The target is a TGS domain-containing protein, and the binder is a 94-residue minibinder.

Target sequence: MRQSIFHFLDIIRTYSKVPGKKPEFNNPFALKKGTTVSEMARAVHKDFVEKFKYARVWRKDSLYQGQSVNRDFVLEDGDVVELHI
Starting binder sequence: SPVSDKDVKELKSLLKELSKKSKGLFKEASEFIIKQLGVSKLASEIILAEIEEEGEDREENFKSVTDFLTSIVKNDGVKDIQAVKNKVKSLINQ

Predicted starting complex, target first:
């Protein structure tokens, strides 16, 4: 019981957005807490890690919606991520 | 059938030539190749969006797509590399 609750609390959910299109909220990515944009890119396609240029991130209450971030940017629960190759 | 380094080099050259002719035809070629790669819908949409992306330089965007597609073709292969090359040649000749 305790291990399952602890493991469950270590999961964040992020959402994909295709450039020029609205975010997709019906198919969240379930990622470990501390996951980077690069690791989310790999979950989309293994080759995106190497060809990834940058991402744009929308985060609740951020002053900078749609900010450009690099591959090492740490994701948080609820982040919307737009990958650019 | 296996994809040789010669096939990859030729495909890259054909895609580069097509990209100079027409965005629409380059997109059609890219869609045909993506269909043979078996990538997810999300991945395919992200690749194709780069063709439509506004910004710096149409040439650089098409180069990124060309490099990405030919890299996957090299690493994972395609069902029929000759069909891919013939499709791109056909589009060049339109």
């Amino acid at each position: 019981m305790r291990q399952s609750i602890f493991h469950f609390l270590d999961i964040i959910r992020t959402y994909s957005k295709v450039p020029g299109k609205k975010p997709e909220f019906n198919n969240p990515f379930a990622l470990k807490k501390g996951t980077t944009v690069s690791e989310m890119a790999r979950a989309v396609h293994k080759d995106f890690v190497e060809k990834f240029k940058y991402a744009r991130v929308w985060r609740k209450d951020s002053l900078y919606q749609g900010q450009s971030v690099n591959r090492d940017f740490v994701l948080e629960d609820g982040d919307v991520v737009e990958l650019h190759i | 059938s296996p994809v040789s380094d010669k096939d990859v080099k030729e495909l890259k050259s054909l895609l580069k030539e097509l990209s100079k002719k027409s965005k629409g035809l380059f997109k059609e070629a890219s869609e045909f190749i993506i269909k043979q790669l078996g990538v997810s819908k999300l991945a395919s949409e992200i690749i194709l969006a780069e063709i439509e992306e506004e910004g710096e330089d149409r040439e650089e965007n098409f180069k990124s797509v060309t490099d990405f597609l030919t890299s996957i073709v090299k690493n994972d292969g395609v069902k029929d590399i000759q069909a891919v090359k013939n499709k791109v040649k056909s589009l060049i000749n339109q």

The structures and the binding outcomes described here are all computed; no measured affinity supports them.

The first trial makes two neighboring changes in the binder's third helix, Ile46Phe and Ile47Ala. The pair is worth a look, because it is predicted to impair binding to the target severely. In the parent, Ile46 sits against target Phe48 and Leu83, and Ile47 against target Phe48 and Ile85. Phe46 spreads over more of the target, reaching Lys17, Val18, Pro19 and Val44, while Ala47 keeps only a faint touch on Ile85. Perhaps the small alanine gives up nonpolar contact that the larger phenylalanine doesn't repay. The parent is kept.

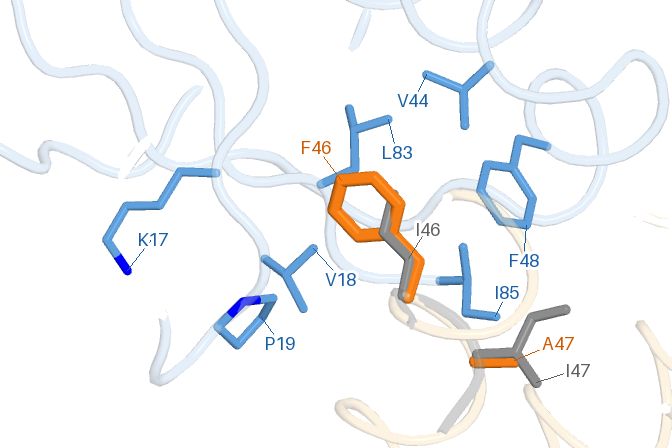
Close-up of Ile46Phe and Ile47Ala, old side chains gray and new ones orange, with target residues including Val18, Phe48, Leu83 and Ile85 in blue. Only one of the repeated predictions is pictured each time, with dashes for its possible hydrogen bonds; the text goes by what most predictions agree on, which may be fewer bonds.

The next trial pairs Ala43Gly in the third helix with Asn75Met in the fourth. Carrying both, the binder is probably a far weaker one than the parent, which stays in place. Ala43 rests on target Phe48; Gly43, with no side chain, only grazes Phe48 and Val44. Met75 gains a fuller contact with target Asp47, which Asn75 merely brushed, but binder Ile47 lets go of Phe48. A likely reason is that less nonpolar surface now covers Phe48, though the two mutations can't be separated.

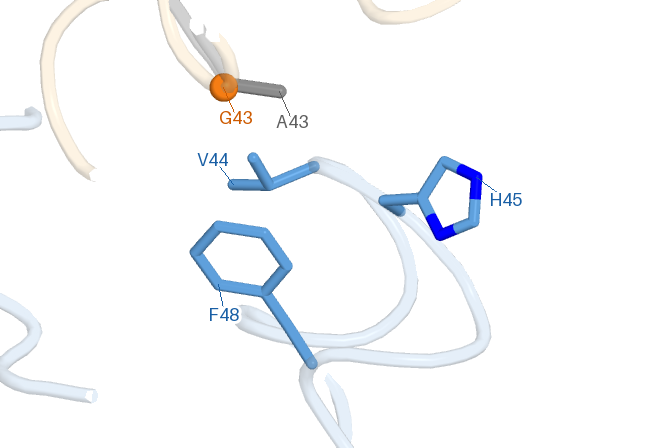
Close-up of Ala43Gly, with target residues Val44, His45 and Phe48 drawn.

Ala49Leu and Phe68Trp come next, in the third and fourth helices. Together they likely disfavor complex formation strongly, by prediction, and the parent remains. Ala49 lies against target Pro19, and Phe68 covers target Asp47, Phe48, Lys51 and Ile85. The variant has no reliably modelled binding position, so its new contacts can't be read. Both replacements are bulkier, and crowding is one possible reason.

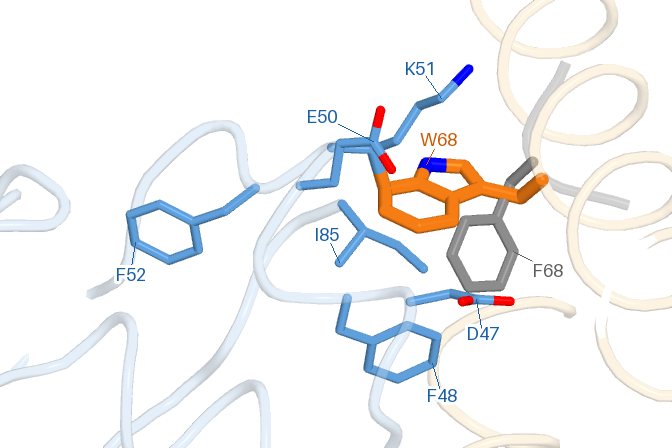
Close-up of Phe68Trp, with target residues including Asp47, Phe48, Lys51 and Ile85 drawn.

The following trial joins Val39Thr, in the loop before the third helix, to Ser64Ile in the fourth helix. In this variant, the binder's predicted hold on the target is far weaker, and the parent is unchanged. Val39 rests on target His45, where Thr39 leaves only a light touch. Ile64 sits more firmly against target Lys53 than Ser64 did, but binder Ile72 loses its contact with target Asp47. These shifts are modest, and they don't fully explain so large a drop.

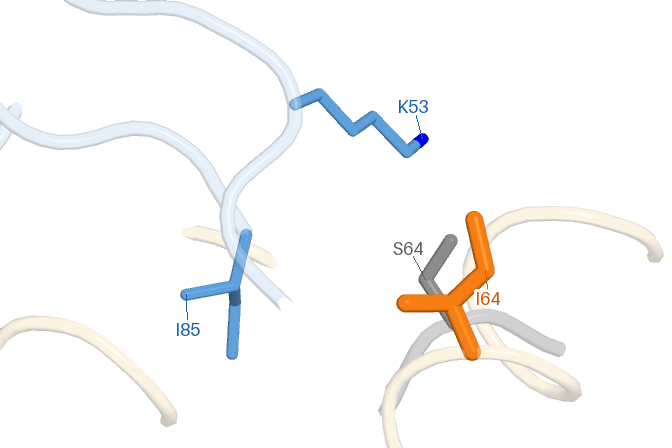
Close-up of Ser64Ile, with target residues Lys53 and Ile85 drawn.

Ile72Lys and Asn75Gln both fall in the fourth helix. With them, predicted binding weakens sharply, so neither is carried forward. Ile72 sits against target His45 and Asp47; Lys72 instead ends up close to target Lys46, positive beside positive. Gln75 only skims Lys46. Elsewhere, binder Asp76 loses its salt bridge with Lys46, Val39 leaves His45 and Phe68 leaves Ile85, while Ala43 gains His45. Repulsion between the two lysines is a plausible part of the cost.

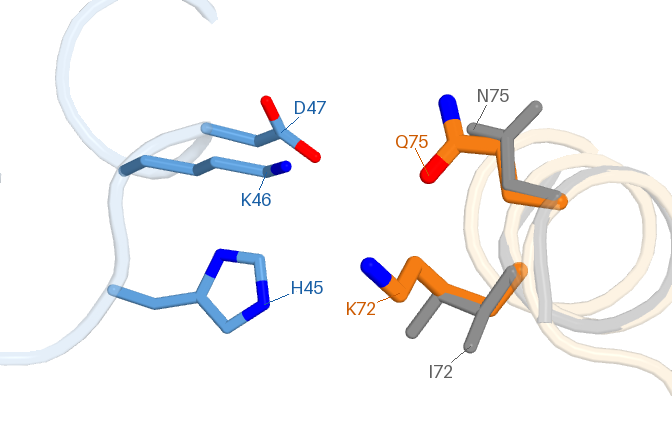
Close-up of Ile72Lys and Asn75Gln, the old binder laid onto the new pose, with target residues His45, Lys46 and Asp47 drawn.

Leu42Glu, in the third helix, is tried with Asp67Leu in the fourth. The pair is worth a look, because it is predicted to impair binding to the target badly; the parent stands. Leu42 nestles against target Ser16, Phe29 and Val44. Glu42 stays near all three and even hydrogen-bonds to Ser16, while Leu67 loses the slight contact Asp67 had with target Lys51. Placing a charge beside nonpolar Phe29 and Val44 probably costs more than the new hydrogen bond returns.

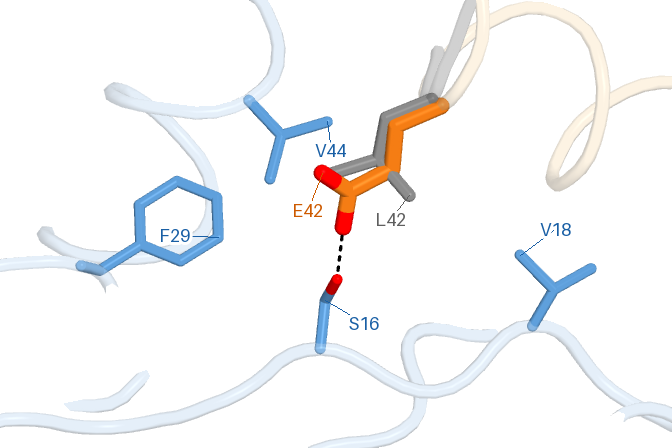
Close-up of Leu42Glu, with target residues Ser16, Val18, Phe29 and Val44 drawn.

The next trial combines Gln36Glu in the second helix with Glu50Gly in the third. Carrying both, the binder is probably a stronger one than the parent, and it becomes the new parent. Residue 36 has no settled contact with the target before or after. Glu50 forms a salt bridge with target Lys53 and rests on Ile85; Gly50 only brushes Ile85. In exchange, binder Glu60 takes up a salt bridge with Lys53, Glu53 settles against target His84, and the backbone of Ile72 hydrogen-bonds to target Asp47, though Ile47 leaves Phe48. The replacement salt bridge may offset the lost one, but the contacts don't show which mutation brings the gain.

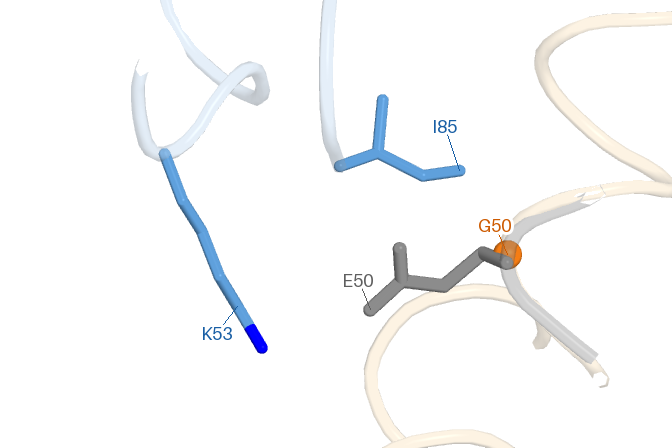
Close-up of Glu50Gly, with target residues Lys53 and Ile85 drawn.

On this parent, Glu56Asp in the loop before the fourth helix is joined to Ser71His within that helix. The pair likely leaves complex formation about unaffected, by prediction, and the parent is kept. Asp56 forms a salt bridge with target Lys53, which Glu56 only grazed, but Glu60 gives up its own. His71 swaps Ser71's hydrogen bond to target Asp47 for contact with Asp47 and Lys51. The backbone hydrogen bond from Ile72 is lost, and Ile47 regains Phe48. Gains and losses appear to cancel.

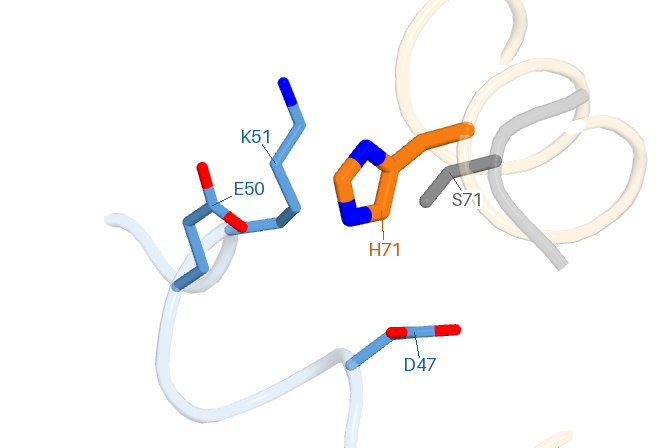
Close-up of Ser71His, with target residues Asp47, Glu50 and Lys51 drawn.

Leu42Trp and Glu45Leu both change the third helix. In this variant, the binder's predicted hold on the target is far weaker, and the parent stays. Trp42 keeps target Ser16 and Phe29 but leaves Val44, reaching toward Glu24 and Asn27 instead. Leu45 still rests on target Val18 but can't keep Glu45's salt bridge with Lys21. The lost charge pairing and the poorer fit of a large ring may both contribute.

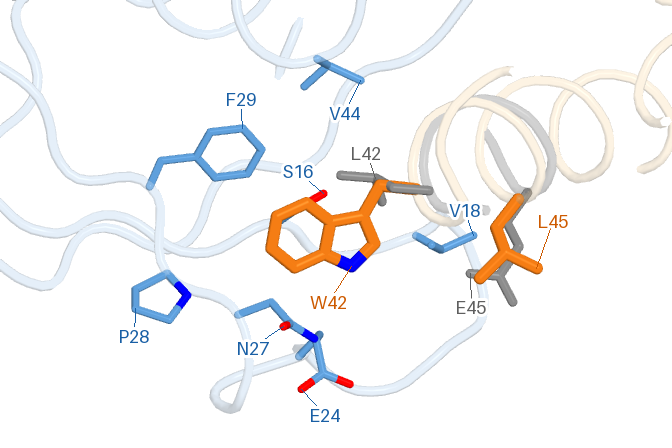
Close-up of Leu42Trp and Glu45Leu, with target residues including Ser16, Val18, Phe29 and Val44 drawn.

Ile46Thr, in the third helix, is paired with Glu53Gln in the loop that follows it. With both, predicted binding holds roughly steady, so the parent is retained. Thr46 still touches target Phe48 and Leu83, as Ile46 does. Gln53 loses the hydrogen bond to target Tyr54, keeps the one to His84, and adds another to the backbone of Ile85. The near-complete survival of these contacts fits the small effect.

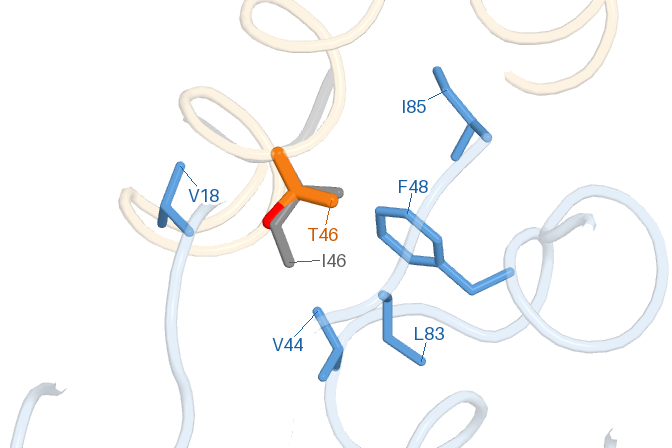
Close-up of Ile46Thr, with target residues Val18, Val44, Phe48, Leu83 and Ile85 drawn.

Two conservative changes in the fourth helix follow, Ile72Val and Asp76Glu. They are worth a look, because together they are predicted to impair binding to the target, plainly though not drastically. The parent remains. Val72 still sits against target His45 and Asp47, but the backbone hydrogen bond to Asp47 is gone. Glu76 keeps the hydrogen bond to His45 and loses the salt bridge with Lys46. Nearby, Ser71 and Glu60 also lose their polar links to Asp47 and Lys53, while Asn61 gains one to Lys53. The weakened polar network is a likely reason.

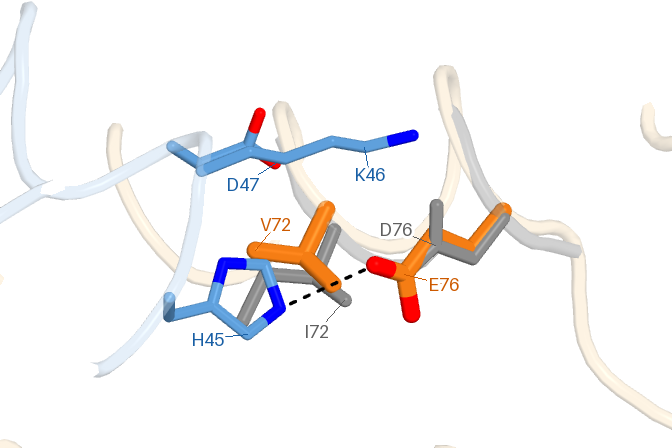
Close-up of Ile72Val and Asp76Glu, with target residues His45, Lys46 and Asp47 drawn.

The same helix then takes Phe68Gln and Ile72Ser. Carrying both, the binder is probably weaker than the parent, which is kept. Gln68 stays against target Phe48, Lys51 and Ile85 but leaves Asp47. Ser72 hydrogen-bonds to Asp47, yet loses contact with His45 and the backbone hydrogen bond. Ser64 and Glu60 also release Lys53, and Ser71 releases Asp47. Two nonpolar side chains have become polar ones, which probably bury less greasy surface.

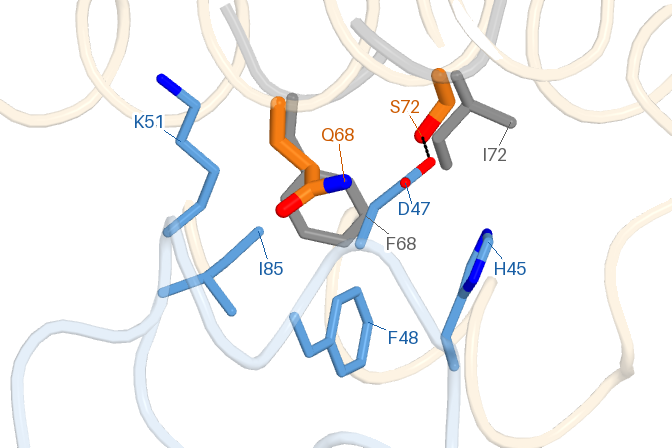
Close-up of Phe68Gln and Ile72Ser, with target residues His45, Asp47, Phe48, Lys51 and Ile85 drawn.

Ile47Arg in the third helix is tested with Glu56Asp in the loop. The two likely disfavor complex formation strongly, by prediction, and the parent stays. Ile47 rests on target Ile85, and Glu56 only skims Lys53. No dependable position is modelled for the variant, so its contacts are unknown. A long, charged arginine in a nonpolar spot is a reasonable suspect, particularly as Glu56Asp also occurs in the roughly neutral pairing with Ser71His.

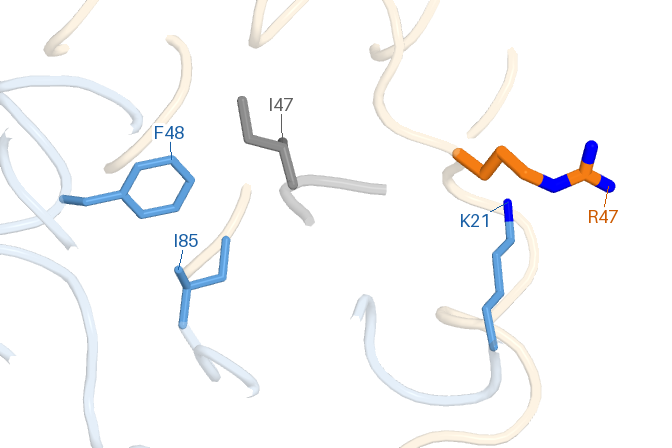
Close-up of Ile47Arg, the variant laid onto the earlier design's pose, with target residues Lys21, Phe48 and Ile85 drawn.

Leu42Gln and Ile72His alter the third and fourth helices at once. In this variant, the binder's predicted hold on the target is far weaker, and the parent is unchanged. Leu42 covers target Ser16, Phe29 and Val44; Ile72 covers His45 and Asp47. Again the model settles on no trustworthy arrangement, leaving nothing to compare. Both mutations put polar groups where nonpolar ones sat, which may be why.

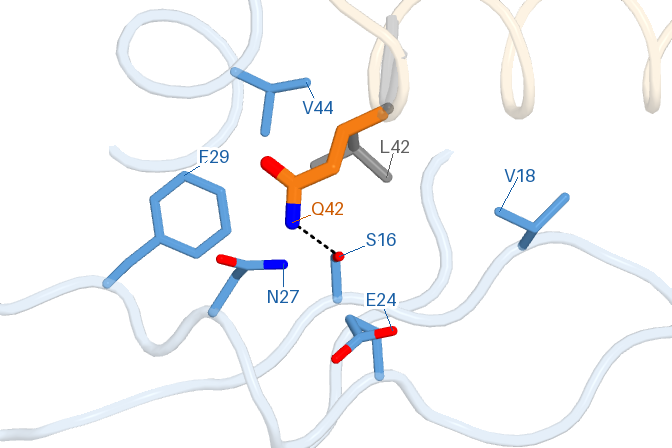
Close-up of Leu42Gln, with target residues including Ser16, Phe29 and Val44 drawn.

Glu45Asp in the third helix comes with Glu53Ser in the loop. With both, predicted binding holds about steady, and the parent is retained. Asp45 keeps the contact with target Val18 and the salt bridge with Lys21. Ser53 drops the hydrogen bonds to target Tyr54 and His84 and merely grazes Ile85. Keeping the negative charge at 45 probably helps; why losing the contacts at 53 costs so little isn't clear.

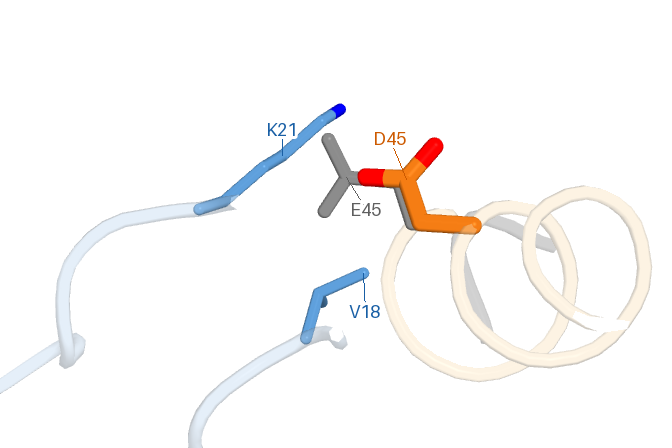
Close-up of Glu45Asp, with target residues Val18 and Lys21 drawn.

Ser64Asn and Phe68Leu both lie in the fourth helix. The pair is worth a look, because it is predicted to improve binding to the target, and the variant becomes the new parent. Asn64 trades Ser64's hydrogen bond to target Lys53 for contact with Lys53 and Ile85. Leu68 still covers Asp47, Phe48, Lys51 and Ile85, just as Phe68 did. Around them, Ile46 reaches Ile85, Ile47 moves from Ile85 to Phe48, and Asn75 settles on Asp47. Leucine may simply fill this nonpolar spot with less bulk, though the two mutations share the credit.

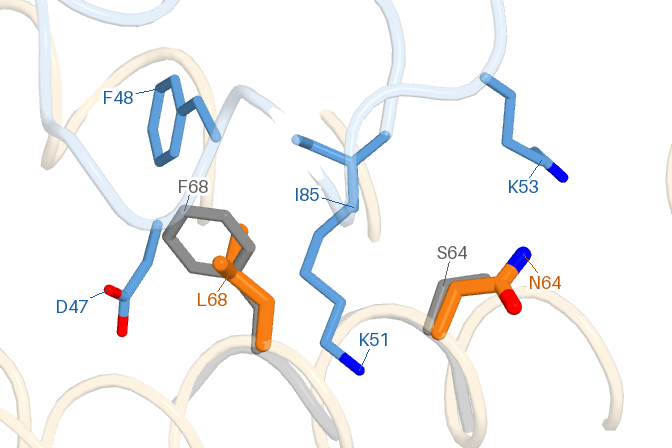
Close-up of Phe68Leu and Ser64Asn, with target residues Asp47, Phe48, Lys51, Lys53 and Ile85 drawn.

From this parent, Glu56Gln in the loop is combined with Glu60Asp in the fourth helix. Carrying both, the binder is probably little different from the parent, which is kept. Glu56 has no settled target contact, and Gln56 only skims Ile85. Glu60 lightly touches Lys53, and Asp60 loses even that. With so little contact at either position, a small effect is unsurprising.

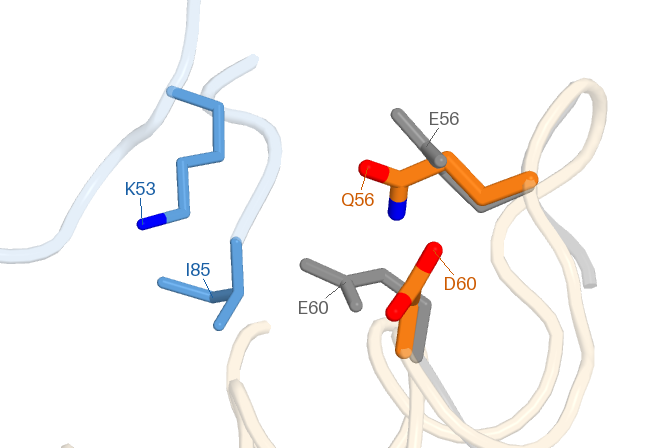
Close-up of Glu56Gln and Glu60Asp, with target residues Lys53 and Ile85 drawn.

Leu42Ala and Ala49Val return to the third helix. Together they likely disfavor complex formation, by prediction, and the parent stands. Ala42 only grazes target Ser16, Phe29 and Val44, where Leu42 sits firmly. Val49 keeps Pro19 and adds Val18. Val39, Ala43 and Ile46 meanwhile lose contacts with His45, Phe48 and Ile85 respectively. The shorter side chain at 42 probably leaves nonpolar surface uncovered.

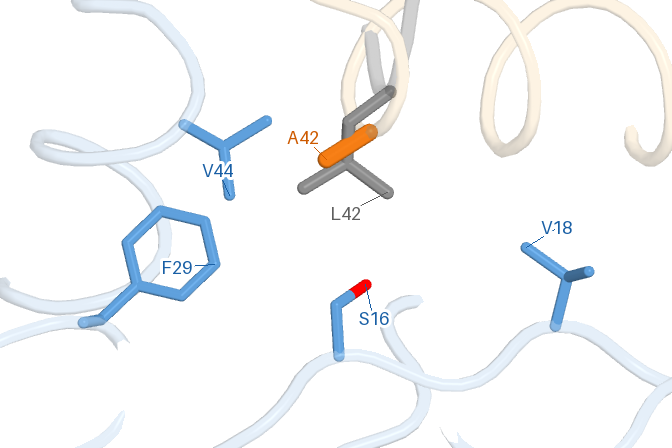
Close-up of Leu42Ala, with target residues Ser16, Val18, Phe29 and Val44 drawn.

The overall best is therefore the parent from the Ser64Asn and Phe68Leu trial, which also carries Gln36Glu and Glu50Gly. It is predicted to bind far better than the starting design.

Final binder sequence: SPVSDKDVKELKSLLKELSKKSKGLFKEASEFIIKELGVSKLASEIILAGIEEEGEDREENFKNVTDLLTSIVKNDGVKDIQAVKNKVKSLINQ

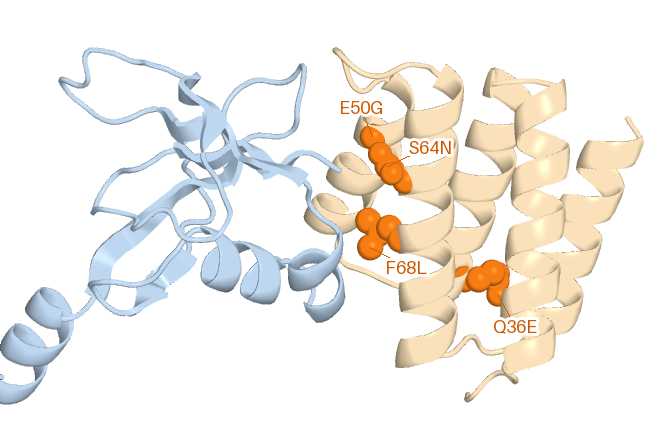
The whole final complex, target pale blue and binder pale orange, with the side chains that differ from the start as orange spheres.

What the predictions favor is a nonpolar face on the binder's third and fourth helices, framed by a few well-placed charges. Leu42, against target Ser16, Phe29 and Val44, looks hardest to replace: glutamate, tryptophan, glutamine and alanine all do worse there, though always alongside a second mutation. Ile72, beside His45 and Asp47, is similar, with lysine, valine, serine and histidine all falling short in pairs. Position 68 wants a nonpolar side chain of moderate size; leucine is in the best design, while the pairs containing tryptophan or glutamine do worse. Ile47 also seems best left nonpolar and sizeable, since the pairs with alanine or arginine fare much worse, whereas threonine is tolerated at 46.

Among the charges, an acid at 45 can pair with target Lys21, and aspartate serves about as well as glutamate. Asp76 pairs with Lys46, and its one replacement, by glutamate, comes in a weaker pair. Positions 53, 56 and 60 look forgiving, so they are safer places to vary. Glycine at 50 and asparagine at 64 are compatible with the best design, but neither was tested alone. The things to avoid are a positive charge near Lys46, polar or charged groups in place of Leu42, and extra bulk at 68, each with the caution that no mutation here was tried by itself.